Antibody Fv mutants against an SDR family oxidoreductase

Target, an SDR family NAD(P)-dependent oxidoreductase from Enterobacteriaceae (possibly a single domain): MKLDLTGKVAVVSGSTSGIGQGIAAGLAKAGATVVVVGRKQRGVDDSMAAIATQTPTASLRGVVADLSTEDGVAALIAAVPT

Starting Fv, numbered sequentially along each chain: VH: QVQLVQSGAEVKKPGSSVKVSCKASGGISRYSLDSWVRQAPGQGLEWMGWIFPVFDLTNYAQKFQGRVIITADESSNTAYMELNSLKSEDTAVYYCAKATLKFTRPDYTINWTTFDIWGQGTMVTVSS VL: DIVLTQTPLSLPVSLGDQASISCRSSQSVVAGNGYSYLHWYLQKPGQSPKLLIYKVSNRASGVPDRFSGSGSGTDFTLKISRVEAEDLGVYFCSQLSHDFPYTFGAGTKLELK

This is the structural model for those sequences.
């Protein structure tokens, strides 16, 4: 791995598939904490499982939130690690 | 109670292929990986790869890349491992195993539980 | 690949003995999330492997408290405080901490003297 993203945070959509899941797995492999956000539990869980399949020791967090709302954005901000 | 039942022992010639099946029964988590591990006689365990059946996402050990094909049929709860271009060194017991992903809430943190359910093993003998 | 070196390869014991098995990794098994994904399995004769200890020191469900795991970095130990007949077999450590492949130690055979 050429990149070291330890201590960095990447936020990705739980509805991301194909290329987006590959990018998220690569960021996690580089050491980033990947925060998966989506409106539905299953979409978040499926995306987390897909990332873990490629990078099983990834630092992952899941947030179920509606980012079109102020409350949803606040929930995401509260879940992002410092 | 999940049980994994594998297909029976096989005797193969060098250069041929083998396909071992693994049928799961019982309640199966959507977030279980179908994994394959082999054990040569008198030796340790060797991970070959796994598949996440929901997306048909595979990851193979580089040693087996190009020779191994892992597939899953979600409708029959059956996983398969095919090993091509067999050599005498491929003589081993082949195990299927489940690795179940566990999510810790409310933070949705992933907690790994490694291979917690194993099949009975399938002896594959490669000889001239 | 991360190589796991177990010592001893064979451990003769009497029932009731304490037993200690070492697993050393060729490099750190601490993952980016801070966990050490170092696990222990027991394979009894004629059986499939069974998980004993996960993430260094956590006992799997149904595993007696005479089994304990410890260690950090590259140096890990499985201890059995009082060996019983059902504990005989081959013990494997395993890891998947940085990148594939998932690797196992060569095993330690716990057997009667």
């Amino acid at each position: 791995m050429k990149l070291d993203l330890t201590g960095k945070v990447a936020v990705v959509s739980g509805s991301t598939s194909g290329i987006g899941q590959g990018i998220a797995a690569g960021l996690a492999k580089a050491g980033a904490t990947v925060v998966v956000v989506g409106r539905k539990q299953r979409g978040v869980d499926d995306s987390m499982a897909a990332i873990a399949t490629q990078t099983p020791t990834a630092s992952l967090r899941g947030v179920v939130a509606d980012l079109s709302t102020e409350d949803g954005v606040a929930a995401l901000i509260a879940a992002v690690p410092t | 109670q999940v049980q994994l039942v594998q297909s029976g022992a096989e005797v193969k010639k060098p250069g041929s292929s083998v396909k071992v099946s693994c049928k799961a029964s019982g309640g199966i988590s959507r977030y279980s990986l179908d994994s394959w591990v082999r054990q040569a006689p008198g030796q340790g365990l060797e991970w070959m790869g796994w598949i996440f059946p929901v997306f048909d996402l595979t990851n193979y050990a580089q040693k087996f890349q190009g020779r191994v094909i892992i597939t899953a049929d979600e409708s029959s709860n059956t996983a398969y491992m095919e090993l091509n271009s067999l050599k005498s060194e491929d003589t081993a017991v082949y195990y299927c195993a489940k690795a179940t992903l566990k999510f810790t809430r409310p933070d949705y943190t992933i907690n790994w539980t490694t291979f917690d359910i194993w099949g009975q093993g399938t002896m594959v003998t490669v000889s001239s | 690949d991360i190589v796991l070196t177990q010592t001893p390869l064979s451990l003769p014991v009497s029932l009731g003995d304490q037993a200690s098995i070492s697993c050393r990794s060729s490099q750190s098994v601490v993952a980016g999330n801070g966990y050490s994904y170092l696990h222990w399995y027991l394979q009894k004769p004629g059986q499939s492997p069974k998980l004993l200890i996960y993430k260094v020191s956590n006992r799997a469900s149904g595993v007696p408290d005479r089994f304990s795991g410890s260690g950090s970095g590259t140096d890990f130990t499985l201890k059995i405080s009082r060996v019983e007949a059902e504990d005989l077999g081959v013990y494997f450590c395993s890891q998947l901490s940085h990148d594939f492949p998932y690797t196992f130690g060569a095993g330690t055979k716990l057997e009667l003297k």

All structures and changes in binding described here were predicted, and none was measured.

Mutant 1. VH I110->A + VL H98->S. In CDR-H3, I110 lay against target M48 and L60, while H98 in CDR-L3 grazed target T57. Predicted affinity rose sharply, making this the best design so far. A110 formed a backbone-to-backbone hydrogen bond with L60, and S98 brushed target K29 and T55 to T57. A smaller side chain may have let CDR-H3 approach the target strand, though neither mutation was tested alone.

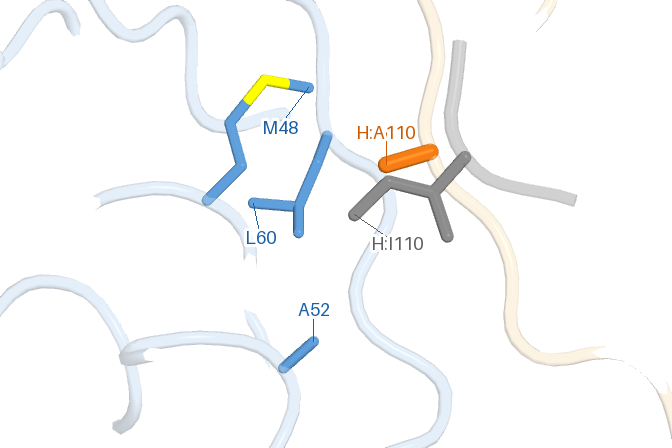
VH I110->A beside target M48, A52 and L60, with the old side chain gray, the new one orange and target residues blue. Dashes in these pictures mark polar contacts in a single prediction; the description keeps to bonds found in a majority of the models.

Mutant 2. VL S98->V. The serine made only light contact with target K29 and the T55 to T57 loop. The mutant ranked far worse and could not be placed reliably on the target. Valine's branching next to the backbone may suit this part of CDR-L3 poorly.

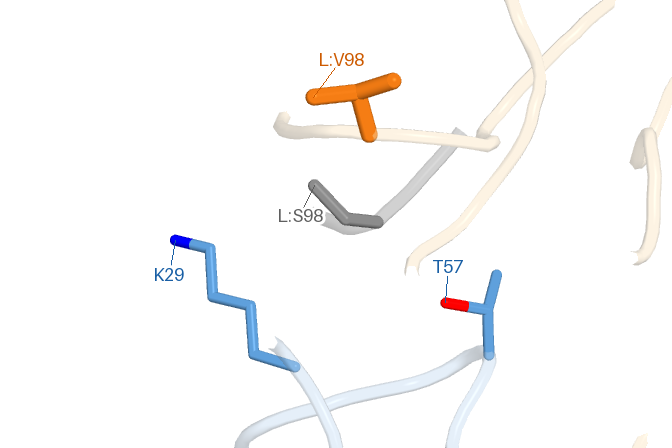
VL S98->V, overlaid on the earlier design's pose, with target K29 and T57.

Mutant 3. VH D107->I. This CDR-H3 aspartate formed a salt bridge with target R61. Predicted affinity fell steeply. The binding mode became uncertain, perhaps because isoleucine cannot pair with arginine and puts a hydrophobic group at a polar site.

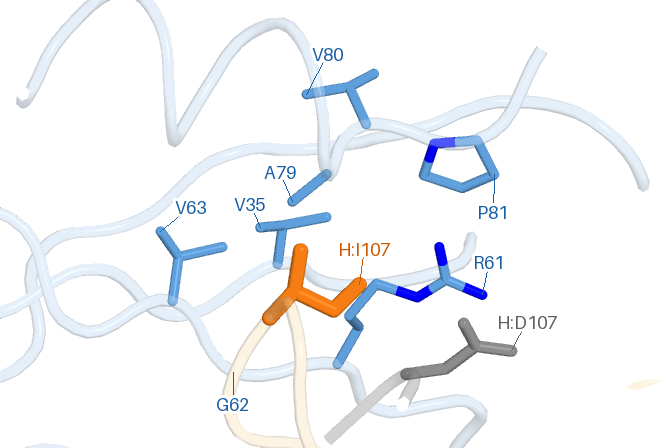
VH D107->I, overlaid on the earlier design's pose, near target R61, G62 and V63.

Mutant 4. VH W112->Y. The CDR-H3 tryptophan covered target A52, T53 and P56 and hydrogen-bonded to the A52 backbone. The swap was predicted to be highly damaging. No dependable complex emerged. Tyrosine probably could not reproduce both the indole's broad surface and the position of its NH donor.

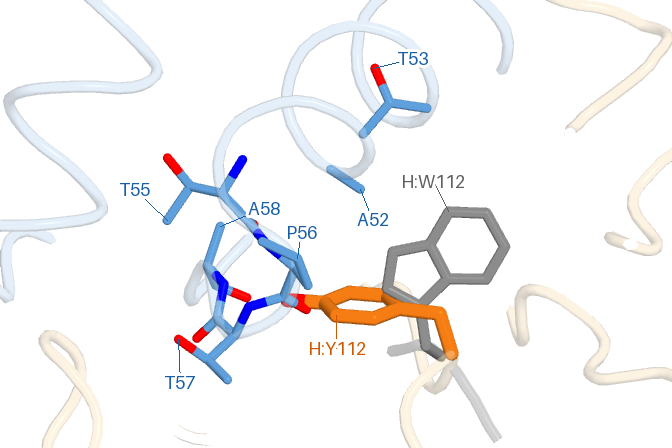
VH W112->Y, overlaid on the earlier design's pose, with target A52, T53 and P56.

Mutant 5. VL N33->G + VL D99->S. N33 in CDR-L1 hydrogen-bonded to the backbone of target T57, and D99 in CDR-L3 formed a salt bridge with target K29. The pair ranked far worse, with no trustworthy placement. Both side chains behind those interactions were gone, and glycine may also have loosened CDR-L1, but the effects could not be separated.

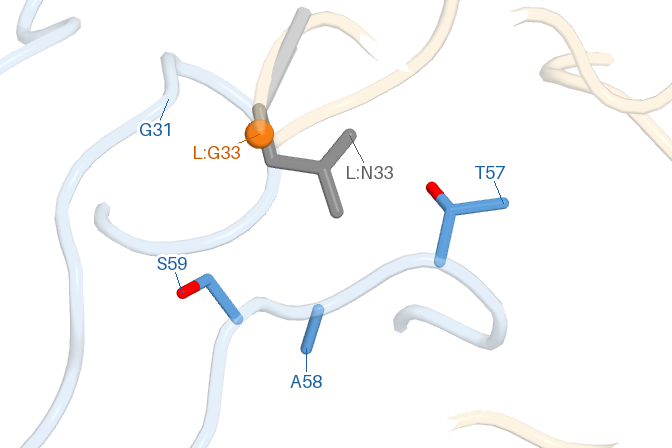
VL N33->G, overlaid on the earlier design's pose, with target G31, T57, A58 and S59.

Mutant 6. VL G32->S. This CDR-L1 glycine skimmed target T6 and G31. Predicted affinity decreased greatly. Serine rested against target G31, and VH Y108 gained contact with target V64, so the contacts did not explain the drop.

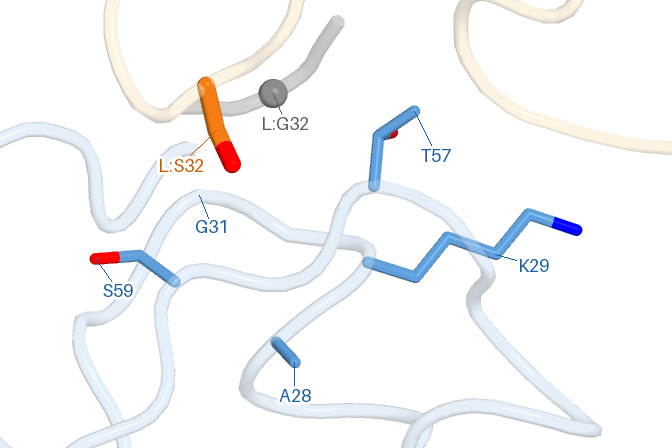
VL G32->S near target K29, G31 and T57.

Mutant 7. VL Y37->N. The tyrosine, in CDR-L1, leaned on target T57. A large fall in predicted affinity followed, and the docking was unreliable. The short, polar asparagine probably could not replace the ring as a support for that target loop.

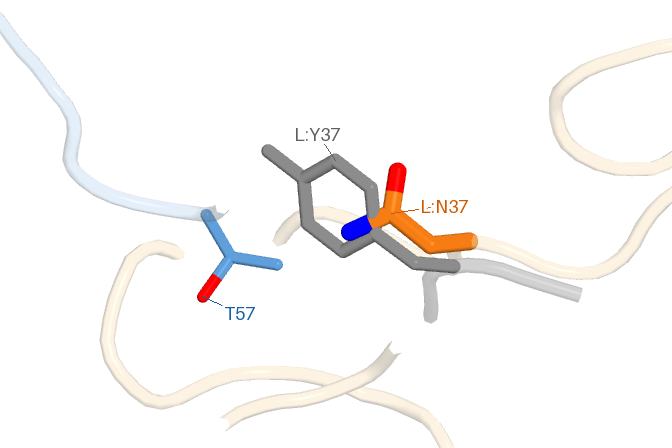
VL Y37->N with target T57.

Mutant 8. VH Y108->M + VH T109->S. In CDR-H3, Y108 lay against target V44, M48 and G62, hydrogen-bonded to target D45 and paired its backbone with G62. T109 lightly touched target M48, L60 and R61. The mutant ranked far worse, and its orientation was unresolved. Methionine lacks both ring and hydroxyl, a plausible cause, though T109->S may have contributed.

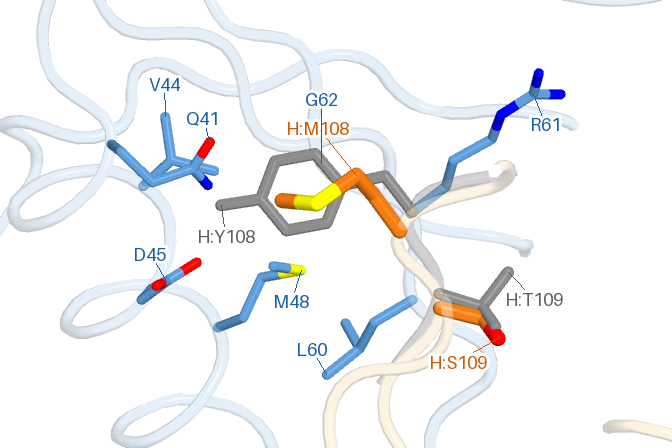
VH Y108->M + VH T109->S with target V44, D45, M48 and L60 to G62.

Mutant 9. VH V54->Y + VH F55->L. In CDR-H2, V54 had no consistent contact with the target, while F55 sat on target D46, A49 and A50. Predicted affinity increased, and this became the best design so far. Y54 lay against D46 and hydrogen-bonded to it, L55 met target T16 and A50, and VH R30 lost its salt bridge to D46. A hydroxyl-bearing ring may suit that acidic spot better than phenylalanine, but the gain belonged to the pair.

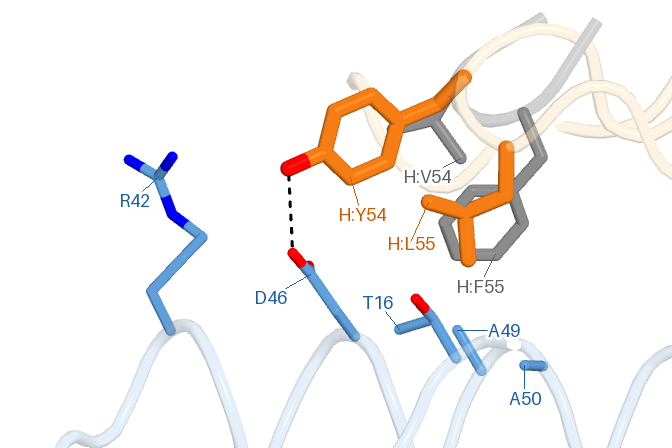
VH V54->Y + VH F55->L with target T16, R42, D46, A49 and A50.

Mutant 10. VH Y31->F + VH L55->A. Y31 in CDR-H1 spanned target D45, D46 and A49 and hydrogen-bonded to D46, while L55 touched target T16 and A50. Together the mutations were predicted to be severely damaging. F31 only grazed D45, and A55 no longer reliably reached the target. Losing the hydroxyl, the leucine's nonpolar surface or both probably weakened the hold on the target helix.

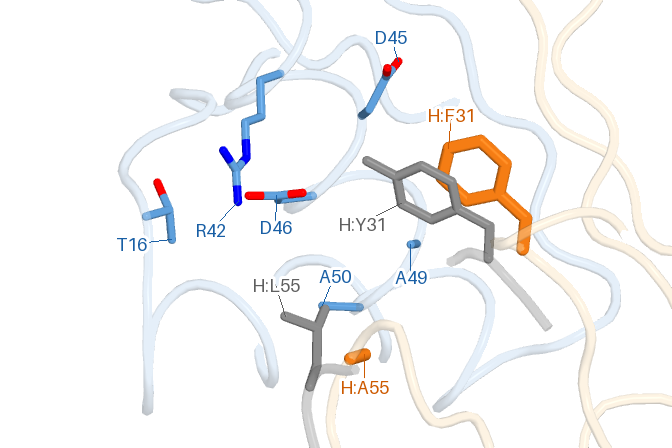
VH Y31->F + VH L55->A with target T16, D45, D46, A49 and A50.

Mutant 11. VL G32->Y. The glycine had only faint contact with target T6 and G31. Tyrosine was predicted to be tolerated, with no clear gain, and was not kept. It rested on target A30 and G31. Since so large a residue fitted, bulk alone was unlikely to explain the serine result in mutant 6.

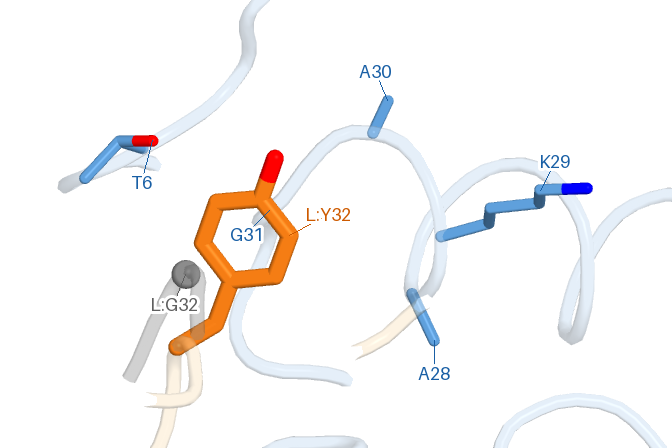
VL G32->Y near target T6 and A28 to G31.

Mutant 12. VL S98->G + VL D99->L. S98 brushed target T57, and D99 formed salt bridges with target K2 and K29. Predicted affinity stayed about level, and the pair was not adopted. G98 skimmed target P56 and T57, while L99 lay against K29. The salt bridges appeared dispensable here, perhaps because leucine could use the lysine's aliphatic stem instead.

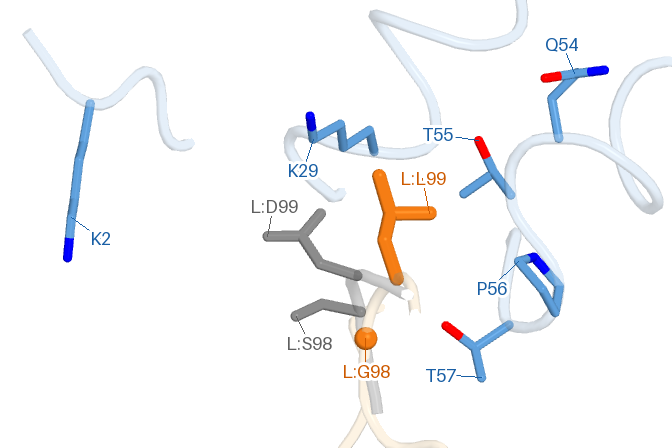
VL S98->G + VL D99->L with target K2, K29, P56 and T57.

Mutant 13. VL P101->L. This CDR-L3 proline made no lasting contact with the target. The mutant ranked better and became the best design so far. Leucine also stayed off the target, while VH L55, L101 and F103 gained contacts with target A49, A52 and M48, respectively, and some CDR-H2 contacts were lost. The effect was presumably indirect, through loop shape or the fit between VH and VL.

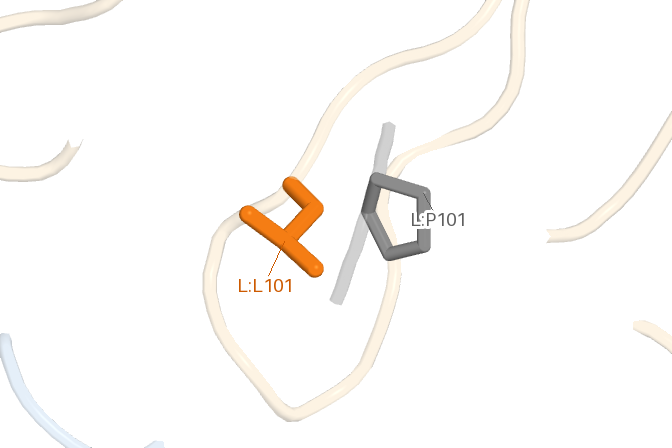
VL P101->L, with no target residue close enough to draw.

Mutant 14. VH Y108->F. The tyrosine hydrogen-bonded to target D45 and the Q41 backbone, lay against target V44, M48 and G62, and paired backbones with G62. Predicted affinity fell. F108 kept only the G62 interactions, and VH R105 lost its hydrogen bond to Q41. The hydroxyl probably helped hold the ring against the helix.

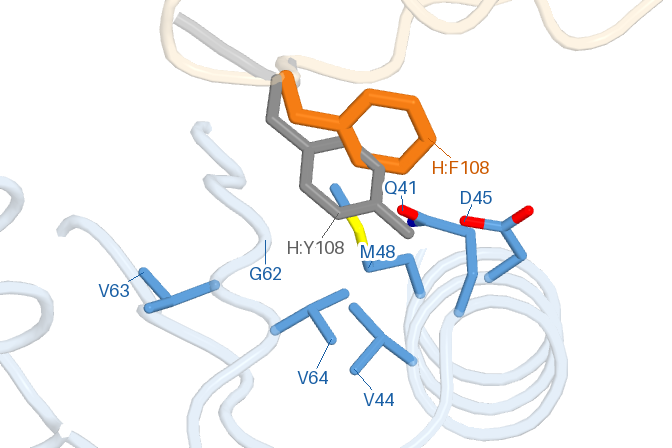
VH Y108->F with target Q41, V44, D45, M48 and G62.

Mutant 15. VH Y108->H + VL S98->Y. Y108 bridged the target's Q41 to M48 helical stretch and G62, while S98 touched target K29. This combination ranked worse. H108 hydrogen-bonded to Q41 and D45 and kept M48 and G62, but missed V44 and the Q41 backbone. Y98 still met K29. Histidine may have lacked tyrosine's reach, although the VL mutation could share responsibility.

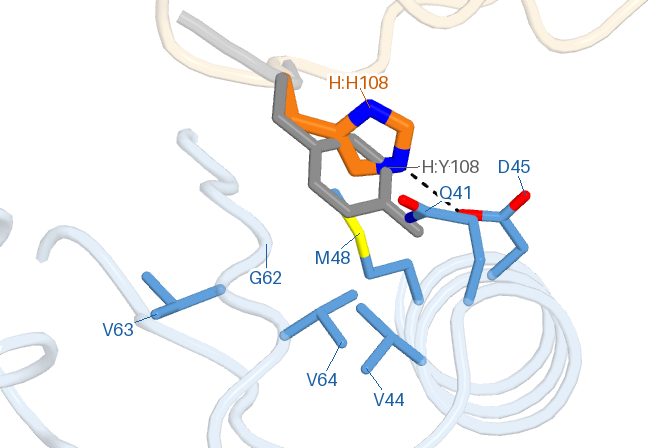
VH Y108->H with target Q41, V44, D45, M48 and G62.

Mutant 16. VH R105->Q. The CDR-H3 arginine hydrogen-bonded to target Q41. Predicted affinity was essentially unchanged, so the arginine stayed. Glutamine had no regular target contact, but VH Y108 engaged Q41 differently and VH D107 regained a salt bridge to target R61 that had lapsed. The arginine's bond was probably minor or replaceable.

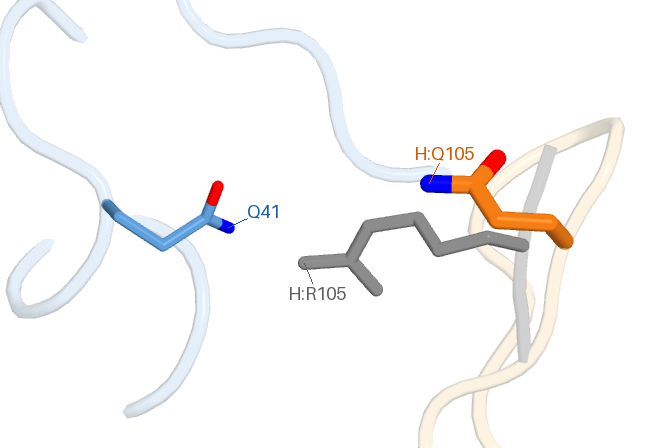
VH R105->Q with target Q41.

Mutant 17. VH L101->F. This CDR-H3 leucine sat over target A49 and A52. Predicted affinity decreased sharply. Phenylalanine kept both contacts and added target M48, but VH L55 lost target A49, and VH R105 and Y108 lost hydrogen bonds to target Q41. The larger ring may have wedged neighbouring residues away from the helix.

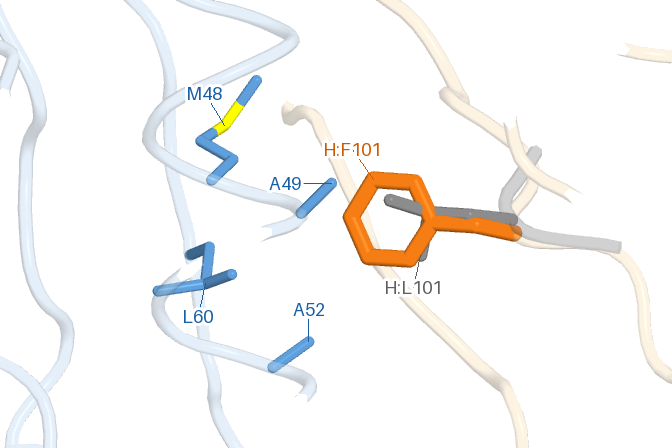
VH L101->F with target M48, A49, A52 and L60.

Mutant 18. VH R105->Y + VL S98->P. R105 hydrogen-bonded to target Q41, and S98 lay against target K29. The pair ranked about the same and was not carried forward. Y105 kept a hydrogen bond to Q41, and the P98 backbone made one to target T55. Both positions appeared to allow some variety.

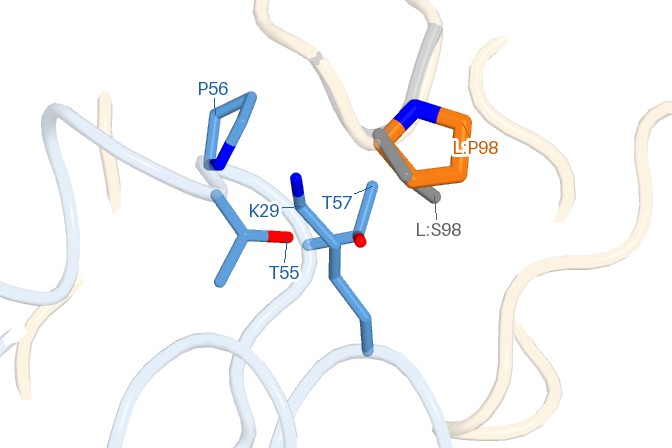
VL S98->P with target K29, T55, P56 and T57.

The best design overall was mutant 13, which ranked far better than the start and had a confidently predicted interface. It carried VH V54->Y + VH F55->L + VH I110->A + VL H98->S + VL P101->L.

Final sequence: VH: QVQLVQSGAEVKKPGSSVKVSCKASGGISRYSLDSWVRQAPGQGLEWMGWIFPYLDLTNYAQKFQGRVIITADESSNTAYMELNSLKSEDTAVYYCAKATLKFTRPDYTANWTTFDIWGQGTMVTVSS VL: DIVLTQTPLSLPVSLGDQASISCRSSQSVVAGNGYSYLHWYLQKPGQSPKLLIYKVSNRASGVPDRFSGSGSGTDFTLKISRVEAEDLGVYFCSQLSSDFLYTFGAGTKLELK

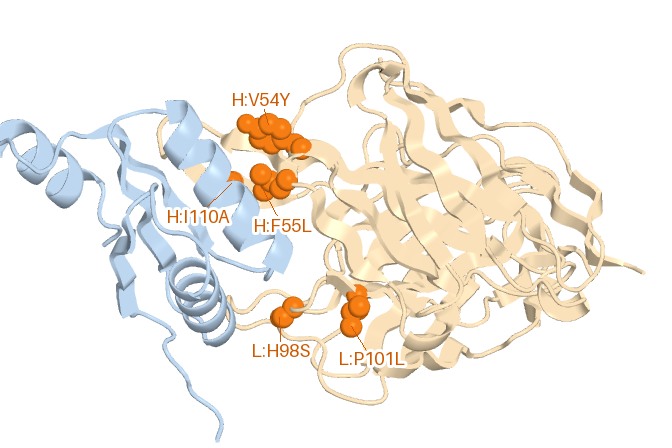
The final complex, with the target pale blue, the Fv pale orange and side chains that differ from the start as orange spheres.

Against this target, the predictions favored hydrogen-bonding aromatics along the helix running from Q41 to Q54: tyrosine at VH 108 for target Q41 and D45, tyrosines at VH 31 and 54 for target D46, and tryptophan at VH 112 for target A52, T53 and P56. The helix's alanine-rich face suited leucines at VH 55 and 101. Near the target strand, they favored aspartate at VH 107 and, as part of a pair, alanine at VH 110. The target's T57 loop was best served by keeping VL Y37 and probably VL N33, with leucine at VL 101 helping indirectly.

VH 105 and VL 99 did not always need their charges. The predictions argued against phenylalanine at VH 101 or 108, tyrosine at VH 112, isoleucine at VH 107, serine at VL 32, asparagine at VL 37 and valine at VL 98, and against trimming VH 31 and 55 together.